# A minibinder against an ACT domain from Nitrobacter hamburgensis

The starting design is an 85-residue minibinder that lays one strand and one helix against its target, the ACT domain of the bifunctional uridylyltransferase/uridylyl-removing enzyme of Nitrobacter hamburgensis.

Target sequence: VIEVSGLDRPGLLFQLTAAISKLNLNIASAHVATFGERARDVFYVTDLLGARITAPTRQAAIKRALIHLLANGGAAEQSVG

Starting design: GSPFLGKEFIREVDLGDGYIVKMKLTQISENRVIVKARTPNGLKIDVDFEDESAESEEDVDRFFDRAKELIAPIVENVRKKEAAQ

A model of the two together, with the target as the first chain:
């Protein structure tokens, strides 16, 4: 699962979804929460074949790639599990 | 509080070219609205509006519109993968 929290801004969800697509991940489900100026978005993702991503090294690589991509577009807190 | 507490509103929303997403809006507490969206292929997207309430049917309409706009990029990503399968 990929969880992102931080300030809610109009381009955040577009940027996050674009980043997931660039990482060749499929979205199996999503939960989008907004409250005040903050947002918490959770994406449950699979690889392109529909399998869960269970290898810890792959999870870490995805997390690093998402942090890097989102840092160019703004600050956000992320976790990958 | 909200006159719609605990009530459900169901709509079918076209996200383009006849791609219909079924949405169910529920005022789940005094100041929290959830819109549950389900795509034709079973994708589940829940949109949780905290600190907000529907006080009129116009508010309900606006929550559906906001949810539609929020899920659009997610749905587009899934539609691309469906086409590639």
């Amino acid at each position: 699962v990929i969880e992102v929290s931080g300030l809610d801004r109009p381009g955040l969800l577009f940027q996050l979804t674009a980043a997931i697509s660039k990482l060749n991940l499929n979205i199996a489900s999503a939960h989008v929460a907004t409250f005040g100026e903050r947002a918490r978005d959770v994406f449950y993702v699979t690889d392109l074949l529909g399998a869960r991503i269970t290898a810890p090294t792959r999870q870490a690589a995805i997390k690093r790639a998402l942090i890097h991509l989102l840092a160019n577009g703004g600050a956000a807190e992320q976790s990958v599990g | 509080g909200s006159p719609f507490l605990g009530k459900e509103f169901i709509r079918e929303v076209d996200l383009g070219d006849g791609y219909i997403v079924k949405m169910k809006l529920t005022q789940i507490s005094e100041n929290r609205v959830i819109v549950k969206a389900r795509t034709p292929n079973g994708l589940k997207i829940d949109v949780d509006f905290e600190d907000e309430s529907a006080e009129s049917e116009e508010d309900v309409d606006r929550f559906f519109d906001r949810a539609k706009e929020l899920i659009a990029p997610i749905v587009e990503n899934v539609r691309k993968k469906e086409a590639a399968q």

The binder's fourth strand pairs with a target strand, as Lys44, Asp46, Asp48 and Glu50 form backbone hydrogen bonds along target Ala30, Val32 and Thr34. On the binder's helix, Leu70, Pro73, Ile74 and Asn77 cover target Leu13, Phe14, Thr17 and Phe43.

Structures and outcomes alike are computed, with a predicted score standing in for experiment. Each trial modifies the incumbent, the best design so far, and only improvements are carried forward. Residues belong to the binder unless marked as the target's.

## Trial 1: D48E/D51G

Asp48 rests against target His31 and Ala33, while loop residue Asp51 has no stable contact. The pair is predicted to be tolerated, without gain. Glu48 keeps the strand pairing and hydrogen-bonds to target His31, but Ile45 leaves target Ala30, perhaps offsetting that bond.

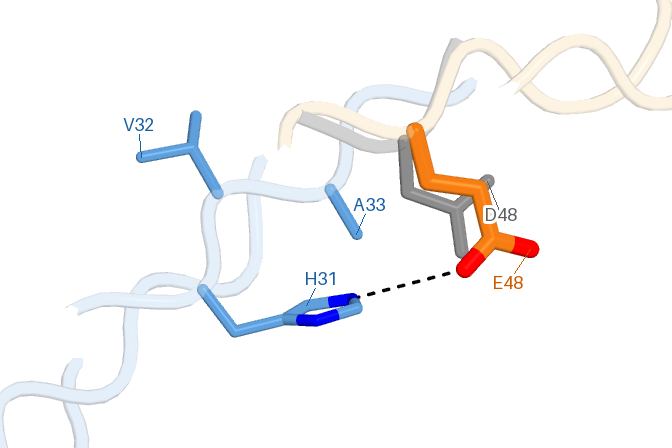
D48E with target His31, Val32 and Ala33, showing the old side chain in gray, the new in orange and target residues in blue. The close-ups each come from a single predicted structure, whose polar contacts are dashed; the text counts only contacts that most of the models share.

## Trial 2: L43A/I45L/N77T

Leu43 lies on target Ile27 and Ala28, Ile45 on target Ala30, and Asn77 on target Thr17. The variant scores level with the incumbent. Ala43 and Leu45 only graze their partners, but new contacts may compensate, including those of Thr77 with target Ser21 and Ile27.

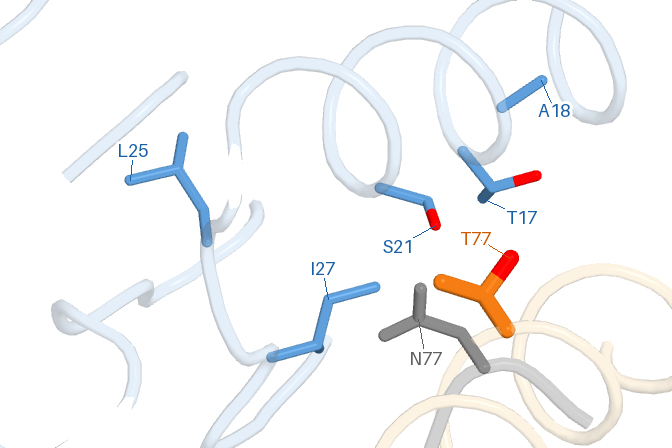
N77T with target Thr17, Ser21 and Ile27.

## Trial 3: K44P/L70K/K81Q

Lys44 pairs with target Ala30, Leu70 touches target Leu13, and Lys81 skims target Leu25, Asn26 and Leu48. The modelled interaction gets stronger, and this design becomes the incumbent.

Pro44 keeps the backbone bond and settles against target Ser29. Lys70 forms a salt bridge with target Asp8 while still touching target Leu13, as suits a long hydrocarbon chain with a charged tip. Gln81 meets target Asn26 and hydrogen-bonds to the backbone of target Ile27. Any of the three could contribute.

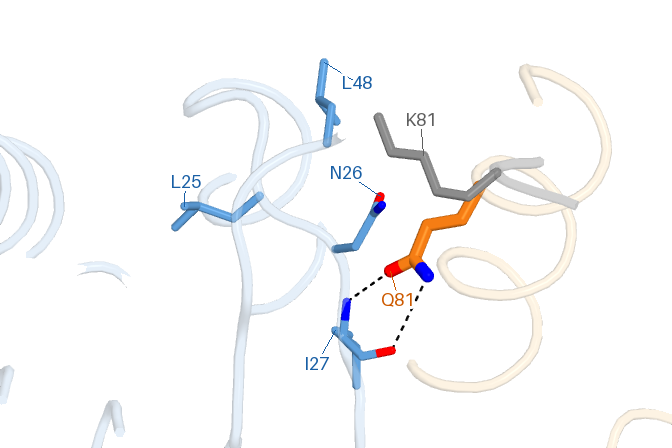
K81Q with target Leu25, Asn26, Ile27 and Leu48.

## Trial 4: E12D/L15M/E50L

Glu12 and Leu15 make no lasting target contact, whereas Glu50 pairs with target Thr34 and leans on target Phe35. The score is essentially unchanged. Leu50 preserves both contacts, suggesting that neither needs an acidic side chain.

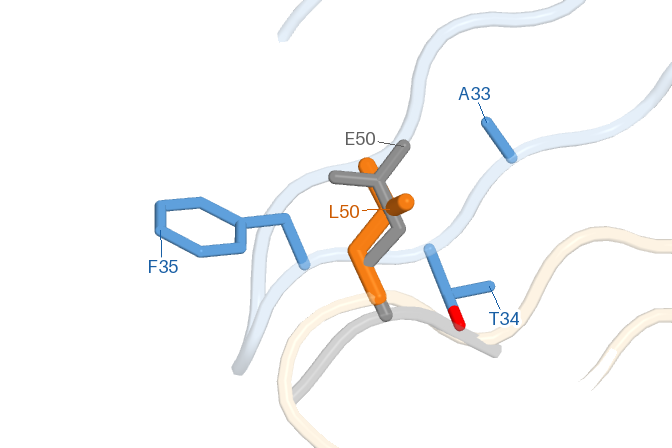
E50L with target Ala33, Thr34 and Phe35.

## Trial 5: V47W/D48R

Val47 just reaches target Val32, and Asp48 pairs with target Val32 and Thr34 while touching target Ala33. The variant scores far below the incumbent.

Trp47 gains packing against target Val32 and a hydrogen bond to target Thr34, and Arg48 keeps the pairing. However, Asn77 loses its bond to target Thr17 and its contact with target Ile27. The bulky indole may disturb the helix, or a positive charge may be unsuitable near target His31.

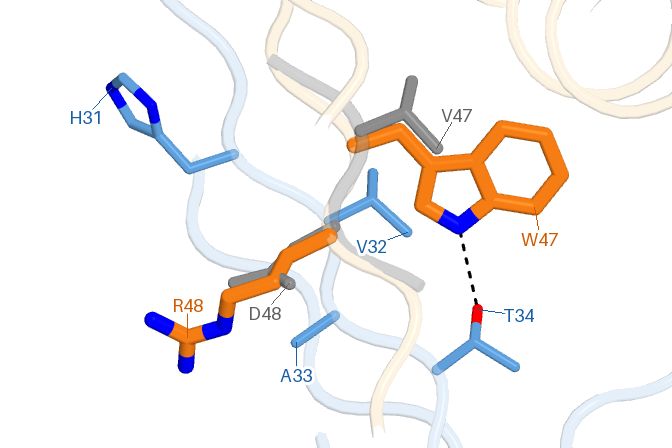
V47W/D48R with target His31, Val32, Ala33 and Thr34.

## Trial 6: T26V/D48E

Thr26 has no steady partner on the target, and Asp48 sits in the paired strand against target Ala33. These changes are predicted to be neutral. Glu48 again reaches target His31, a hydrogen bond that seems to add little here.

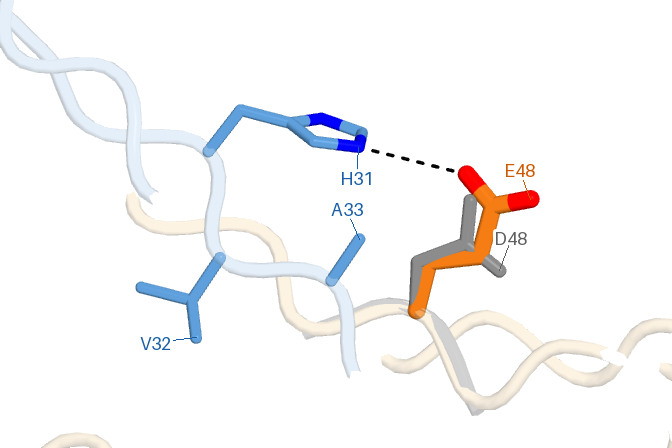
D48E with target His31, Val32 and Ala33.

## Trial 7: L15M/D48E/K68T

The change at Asp48, beside target Ala33, now comes with changes at Leu15 and Lys68, both outside the interface. The modelled interaction stays about as strong. Glu48 reproduces the aspartate's contacts without bonding to target His31, so that bond appears to form inconsistently.

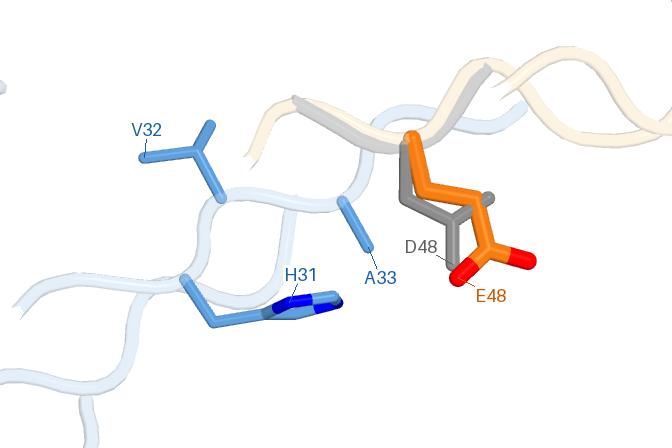
D48E beside target His31, Val32 and Ala33.

## Trial 8: D48E/A54L

Asp48 pairs with target Val32 and Thr34, and loop residue Ala54 has no stable contact. By the score, the variant is neither superior nor inferior. Glu48 bonds to target His31 and Glu76 meets target Phe14, while Asn77 gives up its bond to target Thr17. Gains and losses may cancel.

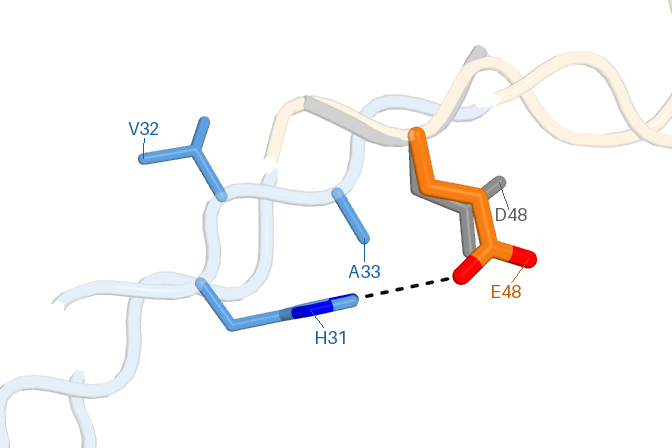
D48E alongside target His31, Val32 and Ala33.

## Trial 9: P44K/Q81K

Pro44 contacts target Ser29 and Ala30, and Gln81 contacts target Asn26 and Ile27. With both returned to lysine, the modelled interaction gets weaker. The packing on target Ser29 and the hydrogen bond to target Ile27 disappear. Because Lys70 is still present, at least one of Pro44 and Gln81 appears useful in its own right.

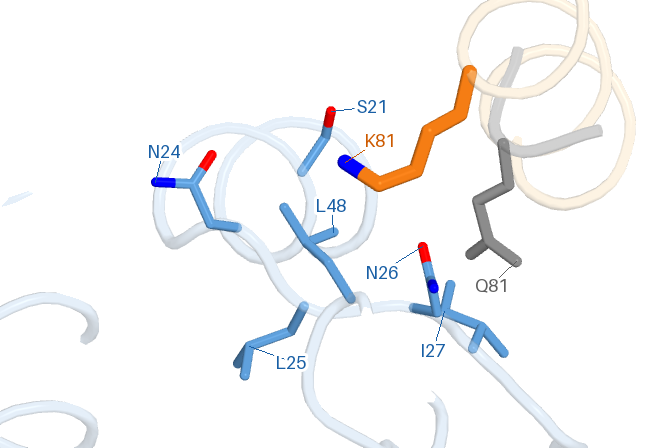
Q81K with target Ser21, Leu25, Asn26 and Ile27.

## Trial 10: E50K/E82R

Glu50 contacts target Thr34 and Phe35, while Glu82 on the helix has no steady partner. The pair is predicted to be advantageous and is carried forward.

Lys50 keeps the same contacts, and Arg82 only brushes target Ile27. Elsewhere, Leu43, Ile45 and Asp51 gain packing on target Ile27, Ala30 and Phe35, respectively, while Ile74 and Asn77 lose some contacts. Two charge reversals may alter how the binder sits, but the contacts offer no clear explanation.

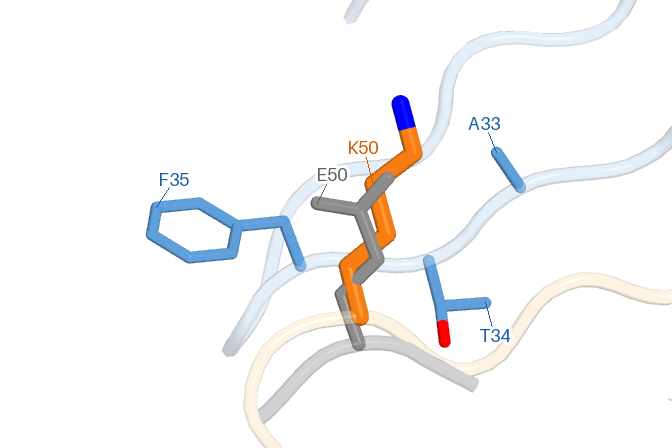
E50K with target Ala33, Thr34 and Phe35.

## Trial 11: K50L/K70L

Lys50 lies against target Phe35, and Lys70 bridges to target Asp8 while touching target Leu13 and Val32. The double leucine variant is inferior by the score. Leu50 retains its predecessor's contacts, but Leu70 keeps only target Leu13, and Asp46 and Asp48 disengage from target His31. The missing salt bridge is a likely cause, although position 50 may share responsibility.

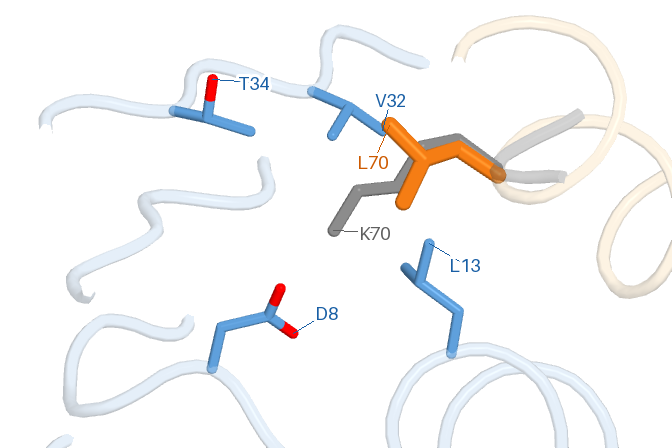
K70L with target Asp8, Leu13 and Val32.

## Trial 12: V47L/N77F/Q85S

Asn77 now hydrogen-bonds to target Thr17 and the backbone of target Phe14, and touches target Ala18. Val47 grazes target Val32, as Gln85 does target Asn26 and Leu48. Together the changes are predicted to be severely damaging.

Phe77 spreads over target Thr17, Ile20, Ser21, Asn26 and Ile27 but cannot make the asparagine's hydrogen bonds. Leu47 presses on target Val32, and Ser85 has no stable contact. Extra bulk at 47 or 77, along with the lost bonds, may outweigh the added packing.

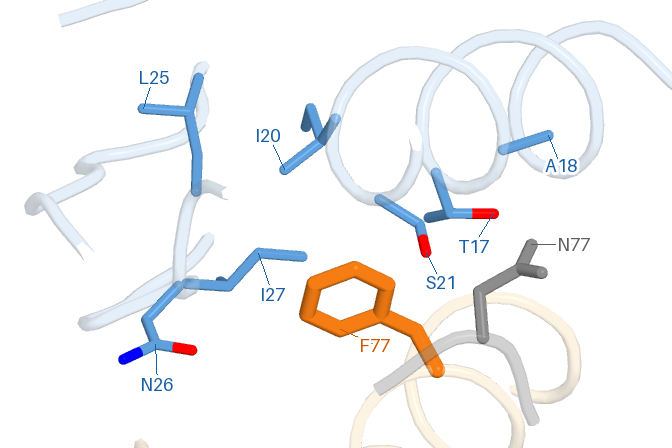
N77F with target Thr17, Ile20, Ser21, Asn26 and Ile27.

## Trial 13: D46E/D48N/F49T

Asp46 and Asp48 both touch target His31, the latter with a hydrogen bond, and Phe49 makes marginal contact with target Thr34. This design scores below the incumbent.

The backbone pairing survives, and Glu46 takes over the bond to target His31, which Asn48 does not make. Some packing on target Phe14, Ala28 and Phe35 is lost. The rearranged acidic groups may be responsible, or removing the Phe49 ring may loosen the binder's own fold.

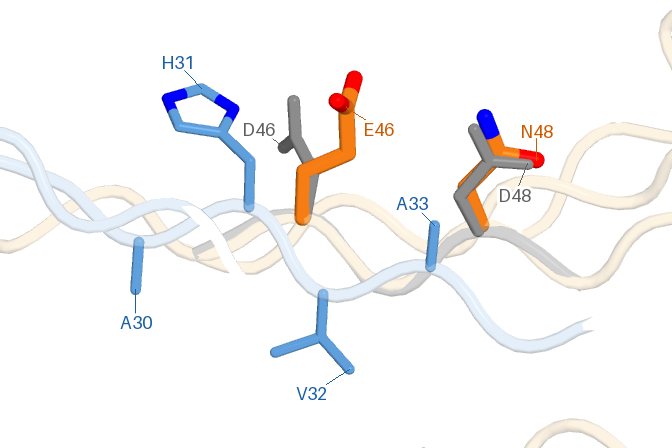
D46E/D48N with target Ala30, His31, Val32 and Ala33.

## Trial 14: D48E/I71V

Asp48 hydrogen-bonds to target His31 within the paired strand, and Ile71 on the helix has no lasting target contact. The variant is superior by the score and becomes the incumbent.

Glu48 keeps the hydrogen bonds, and Val47 now rests against target Val32. Since D48E brings no gain in earlier combinations, the smaller Val71 may help by adjusting the binder's internal packing. Alternatively, glutamate may suit this later background better.

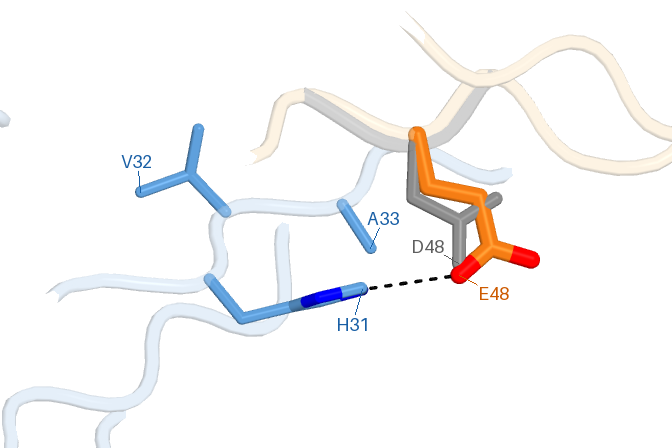
D48E near target His31, Val32 and Ala33.

## Trial 15: E58A/V60I

Glu58 and Val60 lie on the helix, and neither engages the target. The changes are predicted to be tolerated but bring no benefit. Ala58 and Ile60 also stay clear of the interface, which probably accounts for the result.

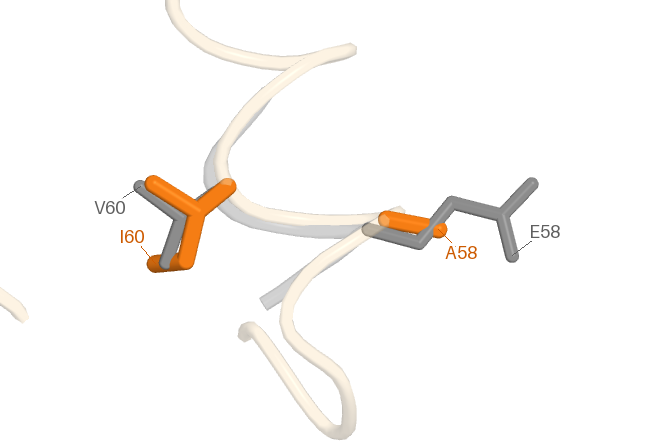
E58A/V60I, with no target residue near enough to be drawn.

## Trial 16: P44N/N77L/V78F

Pro44 sits on target Ser29, Asn77 bonds to target Phe14 and Thr17, and Val78 touches target Ile27. The modelled interaction gets much weaker.

Asn44 loses target Ser29, and Leu77 trades hydrogen bonds for packing that extends to target Ile20, Ser21 and Ile27. Phe78 hardly contacts target Ile27, and both Leu43 and Val47 lose packing. The resemblance to trial 12 suggests that large nonpolar residues fit poorly at 77, though neither trial isolates that position.

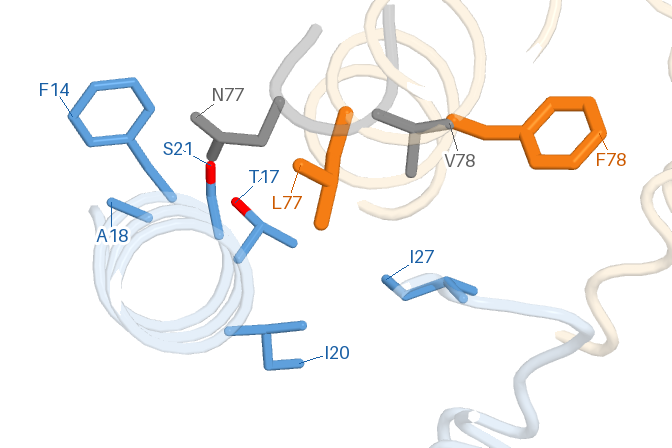
N77L/V78F with target Phe14, Thr17, Ile20, Ser21 and Ile27.

## Trial 17: R38L/E76A

Arg38, on the third strand, has no stable target contact, while Glu76 leans on target Phe14. The variant scores on a par with the incumbent. Leu38 remains outside the interface and Ala76 scarcely reaches the target ring, so the glutamate's contact appears dispensable.

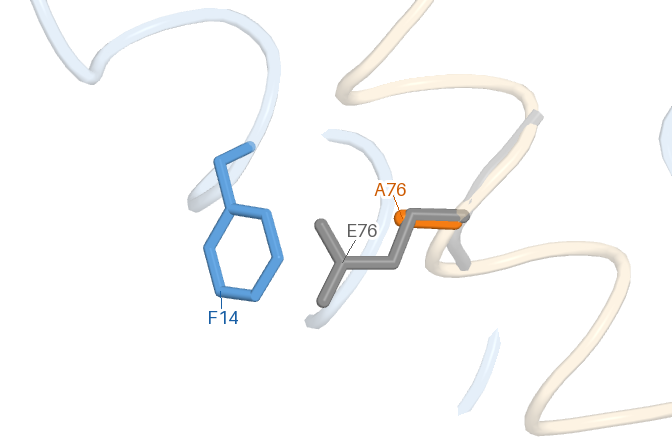
E76A with target Phe14.

## Trial 18: K50L/D51G

Lys50 and Asp51 both touch target Phe35, and the lysine sits near the like charge of target Arg40. The modelled interaction holds steady. Leu50 keeps the backbone bond and packing, while Gly51 nearly loses contact. Relief of charge repulsion may balance that loss, or this end of the strand may simply be permissive.

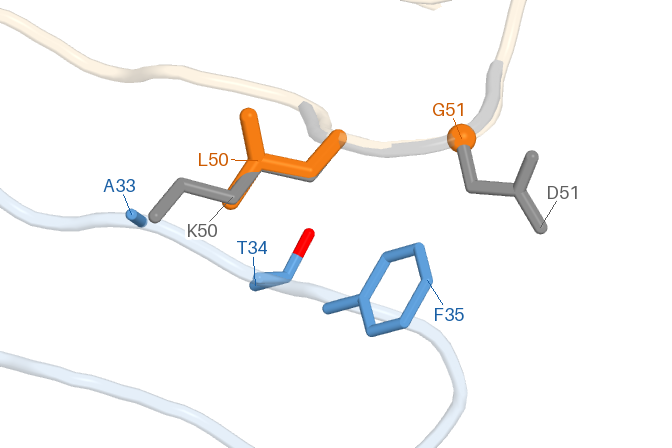
K50L/D51G with target Ala33, Thr34 and Phe35.

## Trial 19: D46Q/P73V

Asp46 pairs with target Ala30 and Val32 and touches target His31, while Pro73 covers target Leu13 and Phe14. By the score, the variant is far inferior.

Gln46 keeps the pairing but leaves target His31, which also loses its bond to Glu48. Val73 retains the proline's partners, yet Ile74 comes off target Thr17. Either the disrupted contacts around the histidine or a change in helix shape without proline could explain the drop.

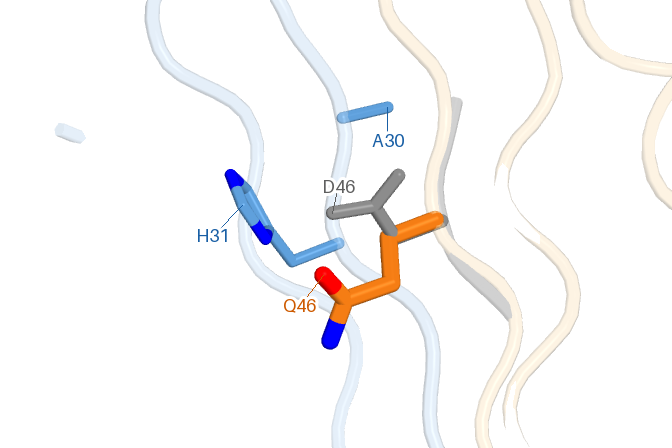
D46Q with target Ala30 and His31.

## The final design: K44P/D48E/E50K/L70K/I71V/K81Q/E82R

The best design is that of trial 14, which also carries the changes from trials 3 and 10. It scores far above the start, and its interface is predicted with confidence.

Final sequence: GSPFLGKEFIREVDLGDGYIVKMKLTQISENRVIVKARTPNGLPIDVEFKDESAESEEDVDRFFDRAKEKVAPIVENVRKQRAAQ

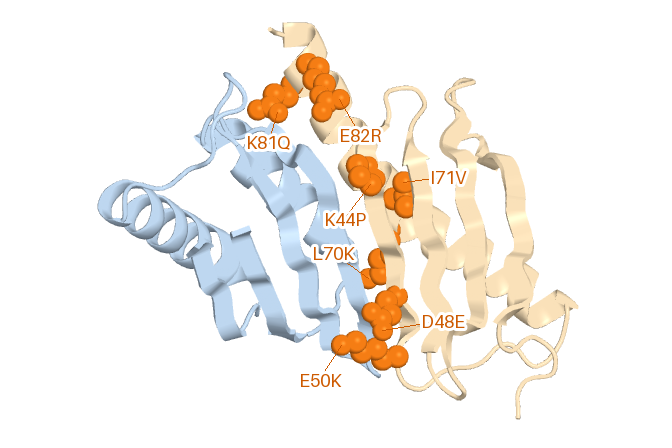
The final complex, with the target in pale blue, the binder in pale orange and side chains that differ from the start as orange spheres.

## What this target wants from a binder

The predictions favor a strand whose backbone, at positions 44, 46, 48 and 50, pairs with target Ala30, Val32 and Thr34. That pairing persists even in poorly scoring variants, so side chains appear to matter too, although their individual roles are inferred from grouped changes. The favored strand has proline at 44 against target Ser29, a compact valine at 47 against target Val32, and aspartate at 46 with an acidic residue at 48 beside target His31. Position 50 accepts charged or nonpolar side chains against target Phe35.

On the helix, the predictions favor lysine at 70 to reach target Asp8, with Pro73 and Ile74 covering the hydrophobic patch around target Leu13. Position 77 suits a small polar residue: asparagine bonds to target Phe14 and Thr17, and threonine is tolerated in the starting background. Glutamine at 81 can bond to the target backbone at Leu25 or Ile27.

The predictions disfavor combinations that enlarge Val47, place a large nonpolar residue at 77, replace Asp46 or either interface proline, remove the acid at 48, or give up the salt bridge at 70. Added hydrophobic contact is not expected to help when it costs these polar interactions.